# Fitting a nanobody to a helical face of POP5

The surface considered here is a largely helical patch on the ribonuclease P/MRP protein subunit POP5 from Taphrinales. It mixes aromatic and aliphatic side chains with polar and charged ones. The binder is a 112-residue nanobody, with three binding loops, CDR1 to CDR3, carried on a framework.

Target sequence: MVRLKNRYILFEVLHPSTEVLSISQRQLVDMLRDEVALNFGKHGSGLLASSLHLKYYSSMTGRGILQADRAHYRLAWAALTYLKLPGQHRVSNEAIGPVIKVLGISGTIRKAEERLISVDQHQLFIQG

Starting nanobody: EVQLVESGGGLVQAGGSLRLSCVASGINISYNPLAWYRQPPGNERDWVATIINDMPFYADSVKGRFTVSRDNAKNTLYLQMNSLEPEDTATYYCWDRDDRIWGQGTLVTVSS

Co-folded model of the target and the binder:
């Protein structure tokens, strides 16, 4: 019997309406691993070392799916929430510049992909 | 000028409790990711607990026994340590992620 081992975190990088400052998949993964280490130390980094994977990321939409194991996905979720992106700064506890918003968490990659498609369709409808 | 100061450490028997405090001065630590680390004698500094937006996270070795919390009005981070074991003996440090500063540490010794 196959047991659920992973959680899939759907997220979006929200940019100000300016020229695109591209954040590559590799840069994002490196920044996420650093954020885990800053907040949870070597212990937290070890818990996610083999399970943290960026399964999908589009620099065009800013949307991605981050995989983490079921036992420790909350560490990855926290890292996404507190990640400071290039060009981001704070004014009166509000982030200015690009920020990450978590859109949902799924038990399977298929459900995360379905939710991503739904979000993309909604966004096109609003802007179109 | 800017500093974090830990207090509340001391000698306690196994099974006992202590409450550590970390008071910030010269900076406002409200809403910052804050953490407790500990350094056992002769060993490297280990992560204990983190609090982010009032959500607590714990190392497996302390889960269920330790509680991290903060009081933003007092600019203070807390660690309530219950059911202490000799393995909890260490110098405990607080850490402010955004300002990247450590406290001086407070020693906790748990006797058997």

All structures and outcomes below are computational predictions, and none comes from an assay. Residues are numbered sequentially along each chain, without an antibody numbering scheme. Each trial makes one change to the template, meaning the best design so far. The starting nanobody, the initial template, cannot be placed on the target with confidence.

## The CDR1 and CDR3 loops

Trial 1. Modeling suggests that, with Asp98Gln in CDR3, the binder loses affinity for the target. The change replaces a negative charge with a longer, neutral amide. Neither version settles into a reliable pose, so no contact accounts for the loss, and Asp98 stays.

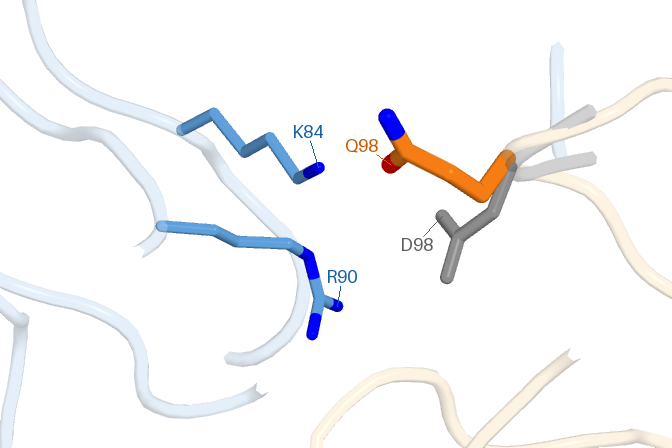
Asp98Gln near target Lys84 and Arg90, with the old side chain in gray, the new one in orange and target residues in blue. Throughout, dashed lines are the polar contacts of just the one model drawn; only those that persist from model to model count as bonds in the text.

Trial 2. When Pro33Arg is introduced into CDR1 of the template, predicted binding declines. Proline restricts the backbone, whereas arginine is long, flexible and positively charged. The loop may depend on that restriction, but the binder's placement is too uncertain to tell.

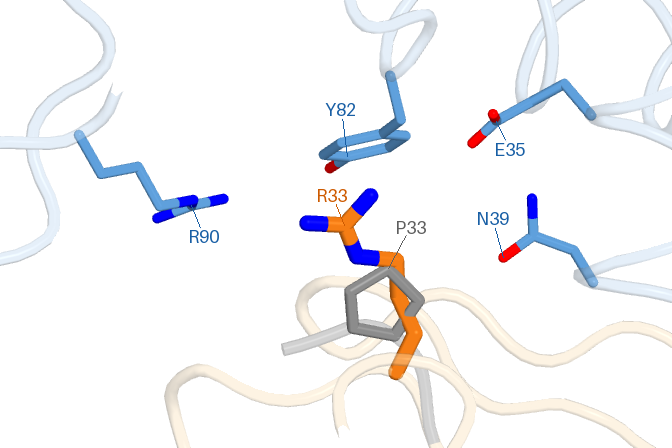
Pro33Arg with target Glu35, Asn39, Tyr82 and Arg90.

Trial 3. The change Ala35Leu is made in CDR1, and the computed outcome for binding is a decline. Leucine offers more hydrophobic surface but also needs more room. With no dependable pose before or after, crowding is only a possible cause.

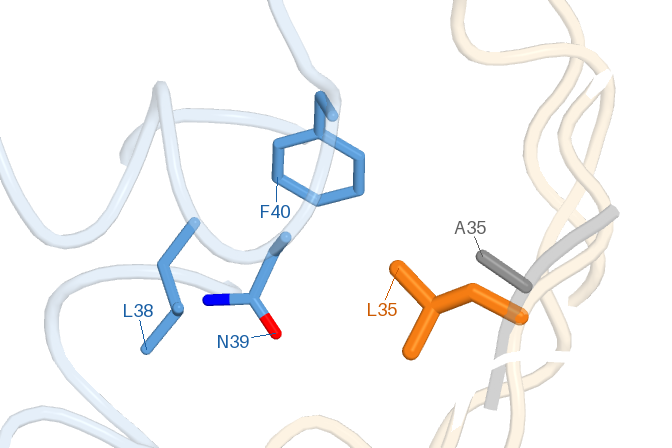
Ala35Leu with target Leu38, Asn39 and Phe40.

Trial 4. Predicted binding strength for the Arg100Trp variant seems lower than for the template. This CDR3 change trades a flexible cation for a rigid aromatic ring. The complex remains poorly defined and offers no explanation.

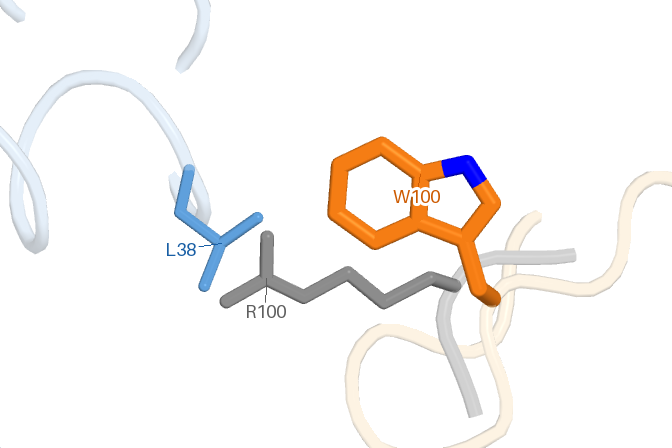
Arg100Trp beside target Leu38.

Trial 5. For Pro33Trp in CDR1, the calculation gives weaker binding, again without a trustworthy pose. Both a charged and an aromatic replacement now trail proline, suggesting that binder position 33 prefers a compact residue or a constrained backbone. The starting sequence remains the template.

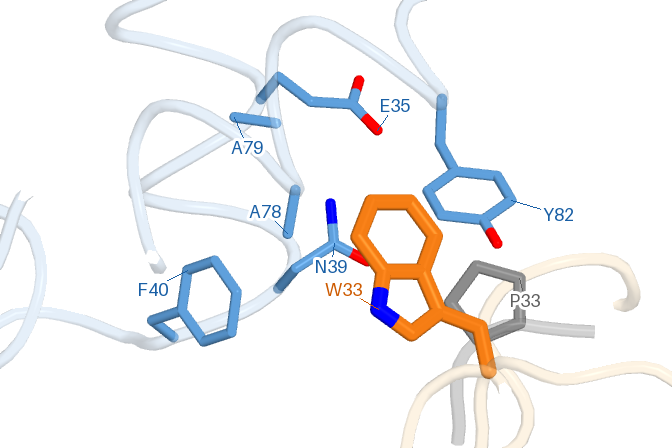
Pro33Trp with target residues including Asn39, Phe40, Ala78 and Tyr82.

## The CDR2 loop

Trial 6. Binding is examined for the Ala59Arg variant, and the predicted result is a gain over the template. A defined pose now emerges, with the binder's Arg59 lying against target His43. Arginine reaches much farther than alanine, and its flat guanidinium group suits contact with a histidine ring, which may help locate the binder. Ala59Arg is carried forward.

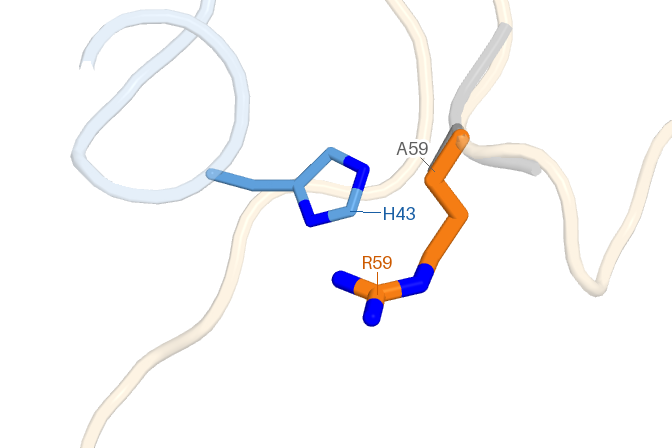
Ala59Arg beside target His43.

Trial 7. Modeling suggests that Ile52His costs the binder a great deal of affinity. In the template, Ile52 nestles against target Phe40 and Tyr82; with histidine, the binder can no longer be placed reliably. A polar, planar ring is probably a poor substitute for a branched hydrocarbon against these aromatic residues. Ile52 stays.

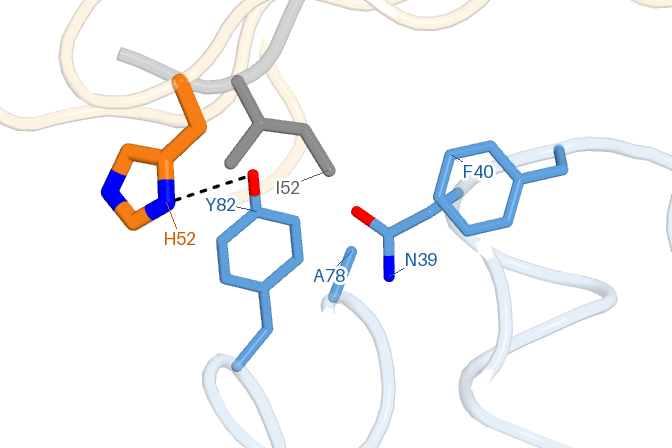
Ile52His with target Asn39, Phe40, Ala78 and Tyr82.

Trial 8. When Phe57Leu is introduced into the template, predicted binding improves greatly. The binder's leucine touches the same target residues as the phenylalanine: Phe40, Arg74 and Leu75. The differences appear elsewhere. Binder Asp46, in the framework, gains hydrogen bonds to the backbone of target Lys42 and His43 and rests against Lys42, while binder Thr50 gives up a hydrogen bond to the backbone of target Asn39.

A plausible reading is that the smaller side chain preserves the hydrophobic contact while letting the framework sit more snugly. Phe57Leu joins the template.

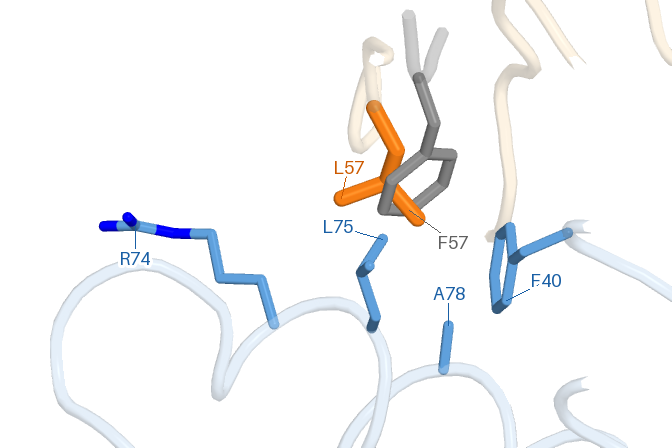
Phe57Leu with target Phe40, Arg74, Leu75 and Ala78.

Trial 9. The change Asn53Arg is made, and the predicted outcome for binding is essentially no change. The binder's asparagine only grazes target Thr81, whereas arginine lies more fully against it. The new charge finds no salt bridge, so the added contact may be too modest to matter. The template keeps Asn53.

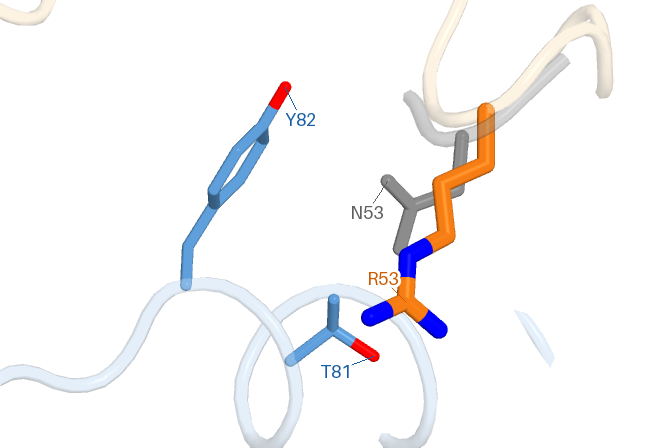
Asn53Arg with target Thr81 and Tyr82.

## Where CDR3 and CDR2 meet the target

Trial 10. Computed binding strength for the Arg97Ser variant, in CDR3, seems far lower than for the template. Binder Arg97 forms a salt bridge with target Glu35, hydrogen bonds to Asn39 and leans on Leu38 and Asn39, although it also lies near the like charge of Lys84. Serine keeps only a hydrogen bond to Asn39.

Elsewhere, binder Tyr31 picks up contact with target Asn93, and binder Asp60 parts from target Leu47. Arginine's charge and reach appear to be worth much more than relief from the nearby lysine, and Arg97 stays.

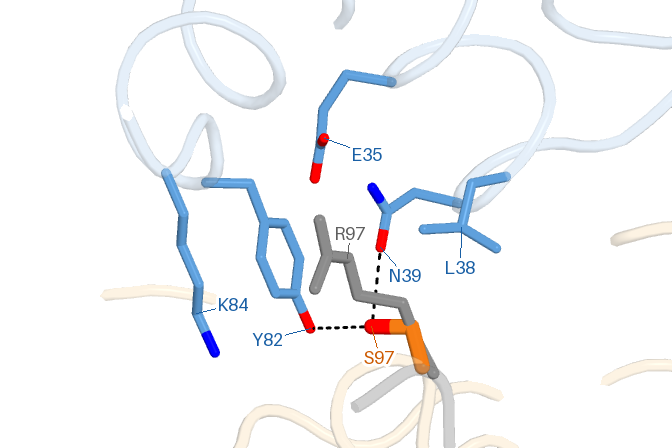
Arg97Ser with target Glu35, Leu38, Asn39, Tyr82 and Lys84.

Trial 11. For Arg59Leu in CDR2, the calculation gives weaker binding. In the current template, binder Arg59 both touches target His43 and hydrogen bonds to it. Leucine retains the touch, but its side chain cannot hydrogen bond. Binder Trp47 also loses contact with target Leu75, and binder Asp60 loses its backbone hydrogen bond to target His43 and its contact with target Leu47. Arginine, which is retained, seems to steady its neighbors as well.

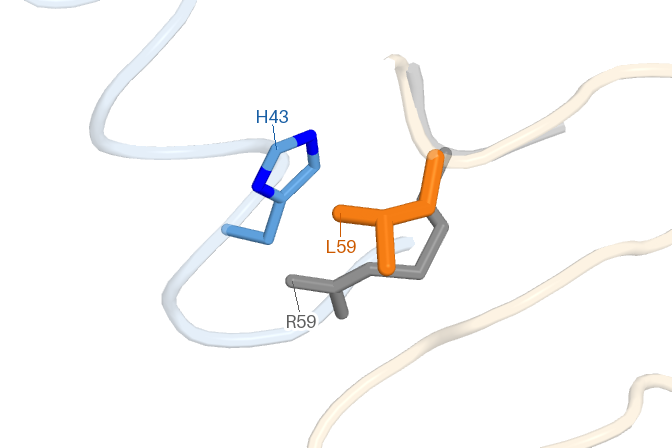
Arg59Leu beside target His43.

Trial 12. Binding is examined for the Arg59Lys variant, and the predicted result is a large loss relative to the template. Lysine preserves the positive charge and still meets target His43, but without the hydrogen bond. Binder Asp46 no longer rests on target Lys42 and His43, and binder Thr50 leaves target Phe40. In exchange, binder Tyr37 hydrogen bonds to the backbone of target Asn39, and binder Arg97 reaches target Tyr82.

Charge alone is apparently insufficient, and the shape and bonding geometry of guanidinium probably matter. The contacts do not clearly explain why lysine fares worse than leucine.

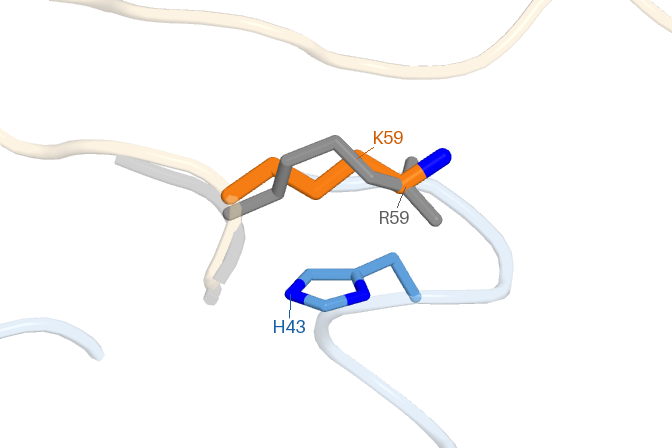
Arg59Lys beside target His43.

Trial 13. Modeling suggests that, with Asn53Met in CDR2, the binder gains affinity for the target. Where asparagine merely brushes target Thr81, methionine spreads across Trp77, Ala78, Thr81 and Tyr82. Binder Arg97 also gains contact with target Tyr82 and is no longer close to target Lys84.

A flexible, nonpolar side chain suits this largely hydrophobic stretch of helix. Arginine is also long but brings no predicted gain here, so the benefit probably depends on nonpolar character as well as reach. Asn53Met is carried forward.

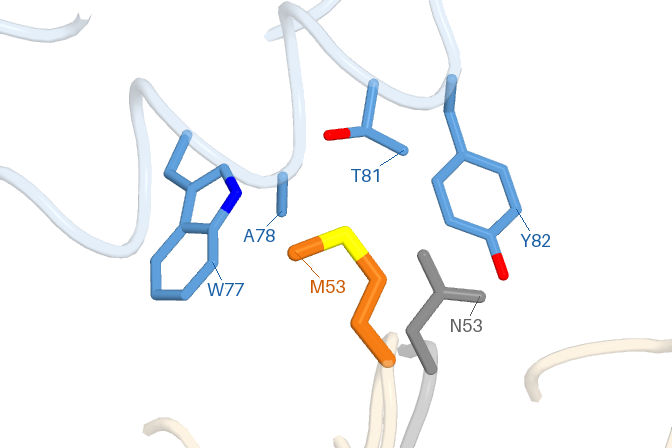
Asn53Met with target Trp77, Ala78, Thr81 and Tyr82.

Trial 14. When Arg59Lys is introduced into the template that now contains Met53, predicted binding declines sharply. Lysine again touches target His43 without hydrogen bonding to it, and binder Arg97 loses contact with target Tyr82. The surrounding shifts differ from those in trial 12, but the missing bond is common to both, strengthening the inference that it matters.

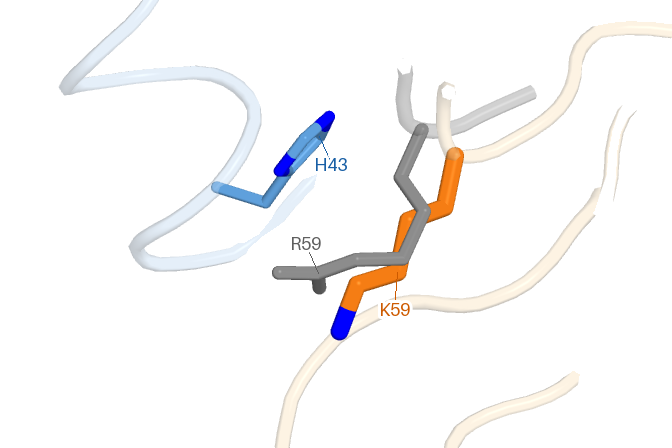
Arg59Lys beside target His43, in the binder containing Met53.

## Along CDR3 and CDR1

Trial 15. The change Asp99Asn is made in CDR3, and the computed outcome for binding is no appreciable change. It removes a charge while preserving size. Neither side chain makes lasting contact with the target, which probably explains the indifference. The template keeps Asp99.

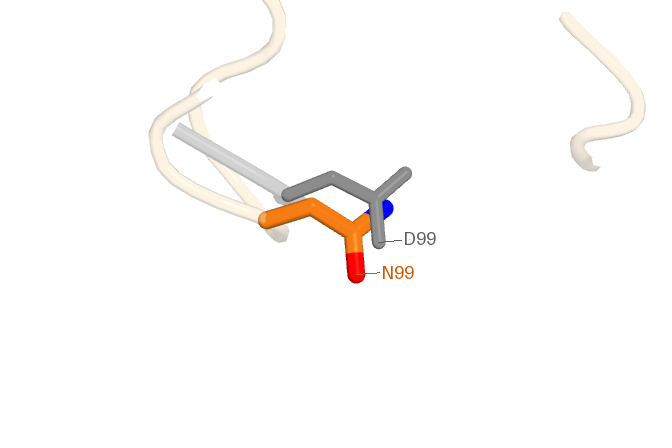
Asp99Asn, with no target residue close enough to be drawn.

Trial 16. Predicted binding strength for the Arg97His variant seems far lower than for the template. Binder Arg97 pairs with target Glu35, hydrogen bonds to Asn39 and rests on Asn39 and Tyr82. With histidine, no reliable pose remains. Like serine, histidine is shorter than arginine and, at neutral pH, mostly uncharged, so both results point to the need for a long cation that reaches Glu35.

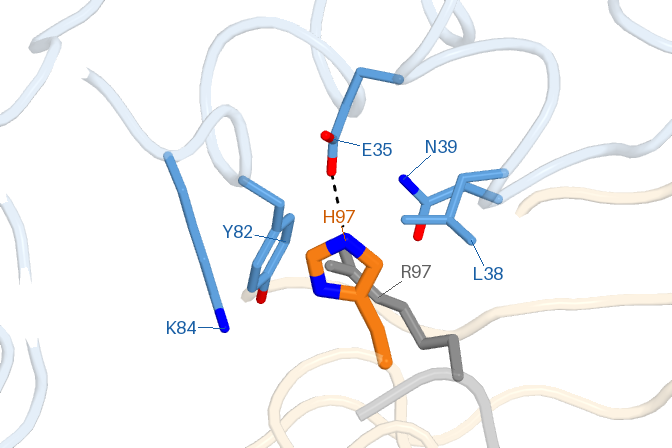
Arg97His with target Glu35, Leu38, Asn39, Tyr82 and Lys84.

Trial 17. For Trp95Phe in CDR3, the calculation gives roughly unaltered binding. The binder's tryptophan only skims target Leu38, while phenylalanine makes fuller contact. Either aromatic residue seems adequate, and the template keeps Trp95.

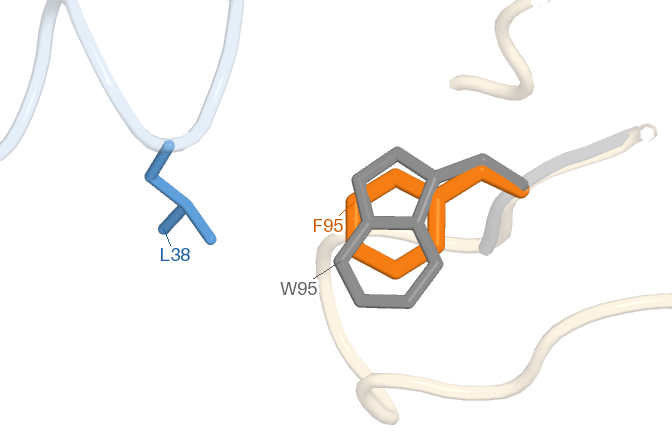
Trp95Phe beside target Leu38.

Trial 18. Binding is examined for the Tyr31Ser variant, in CDR1, and the predicted result is parity with the template. Neither residue engages the target steadily, so removing the ring appears to cost little. Tyr31 stays.

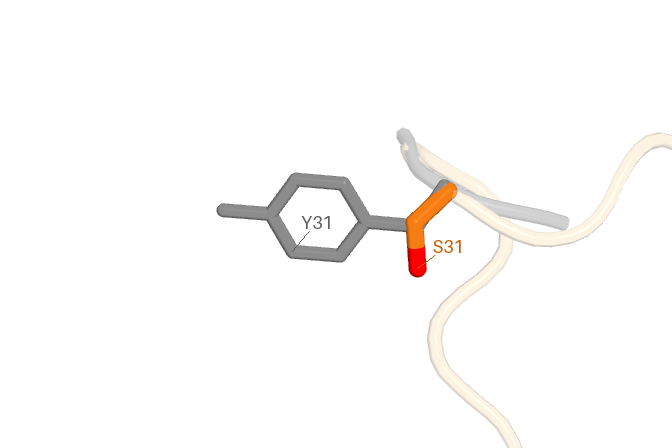
Tyr31Ser, with no target residue near enough to be shown.

## The assembled interface

The best design overall carries Asn53Met, Phe57Leu and Ala59Arg, all in CDR2. It is predicted to bind far better than the starting nanobody, although confidence in the modeled interface is only moderate.

Final nanobody: EVQLVESGGGLVQAGGSLRLSCVASGINISYNPLAWYRQPPGNERDWVATIIMDMPLYRDSVKGRFTVSRDNAKNTLYLQMNSLEPEDTATYYCWDRDDRIWGQGTLVTVSS

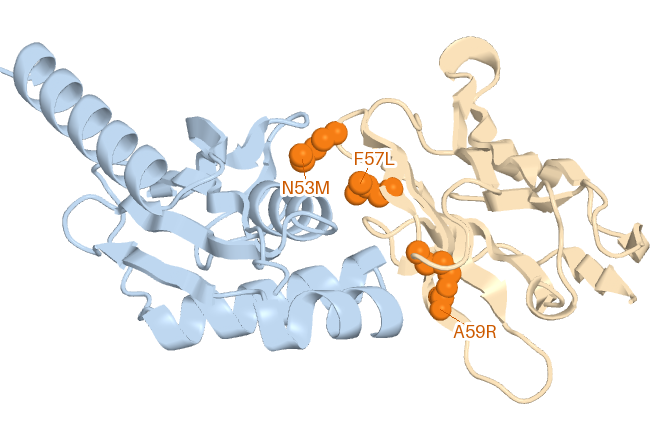
The whole final complex, with the target in pale blue, the binder in pale orange and side chains that differ from the start as orange spheres.

## What POP5 wants from a binder

The predictions favor nonpolar, nonaromatic side chains in the middle of CDR2: isoleucine at binder position 52 against target Ala78 and Tyr82, methionine at 53 along the helix bearing Trp77 and Thr81, and leucine at 57 against Phe40, Arg74 and Leu75. They also favor arginine at binder position 59, hydrogen bonding to target His43, and at 97, pairing with target Glu35.

The modeled framework contributes too. Binder Glu44 forms a salt bridge with target Lys42, binder Asp46 bonds to the backbone of target Lys42 and His43, and binder Trp47 covers target Phe40, His43 and Leu75. No trial tests these positions directly.

The predictions argue against histidine at binder position 52, the bulkier phenylalanine at 57, and shorter substitutes for Arg59 or Arg97, even lysine at 59. More tentatively, because the poses are uncertain, they favor keeping binder Pro33, Ala35, Asp98 and Arg100. Binder positions 31, 95 and 99 tolerate the changes tried, with no predicted gain.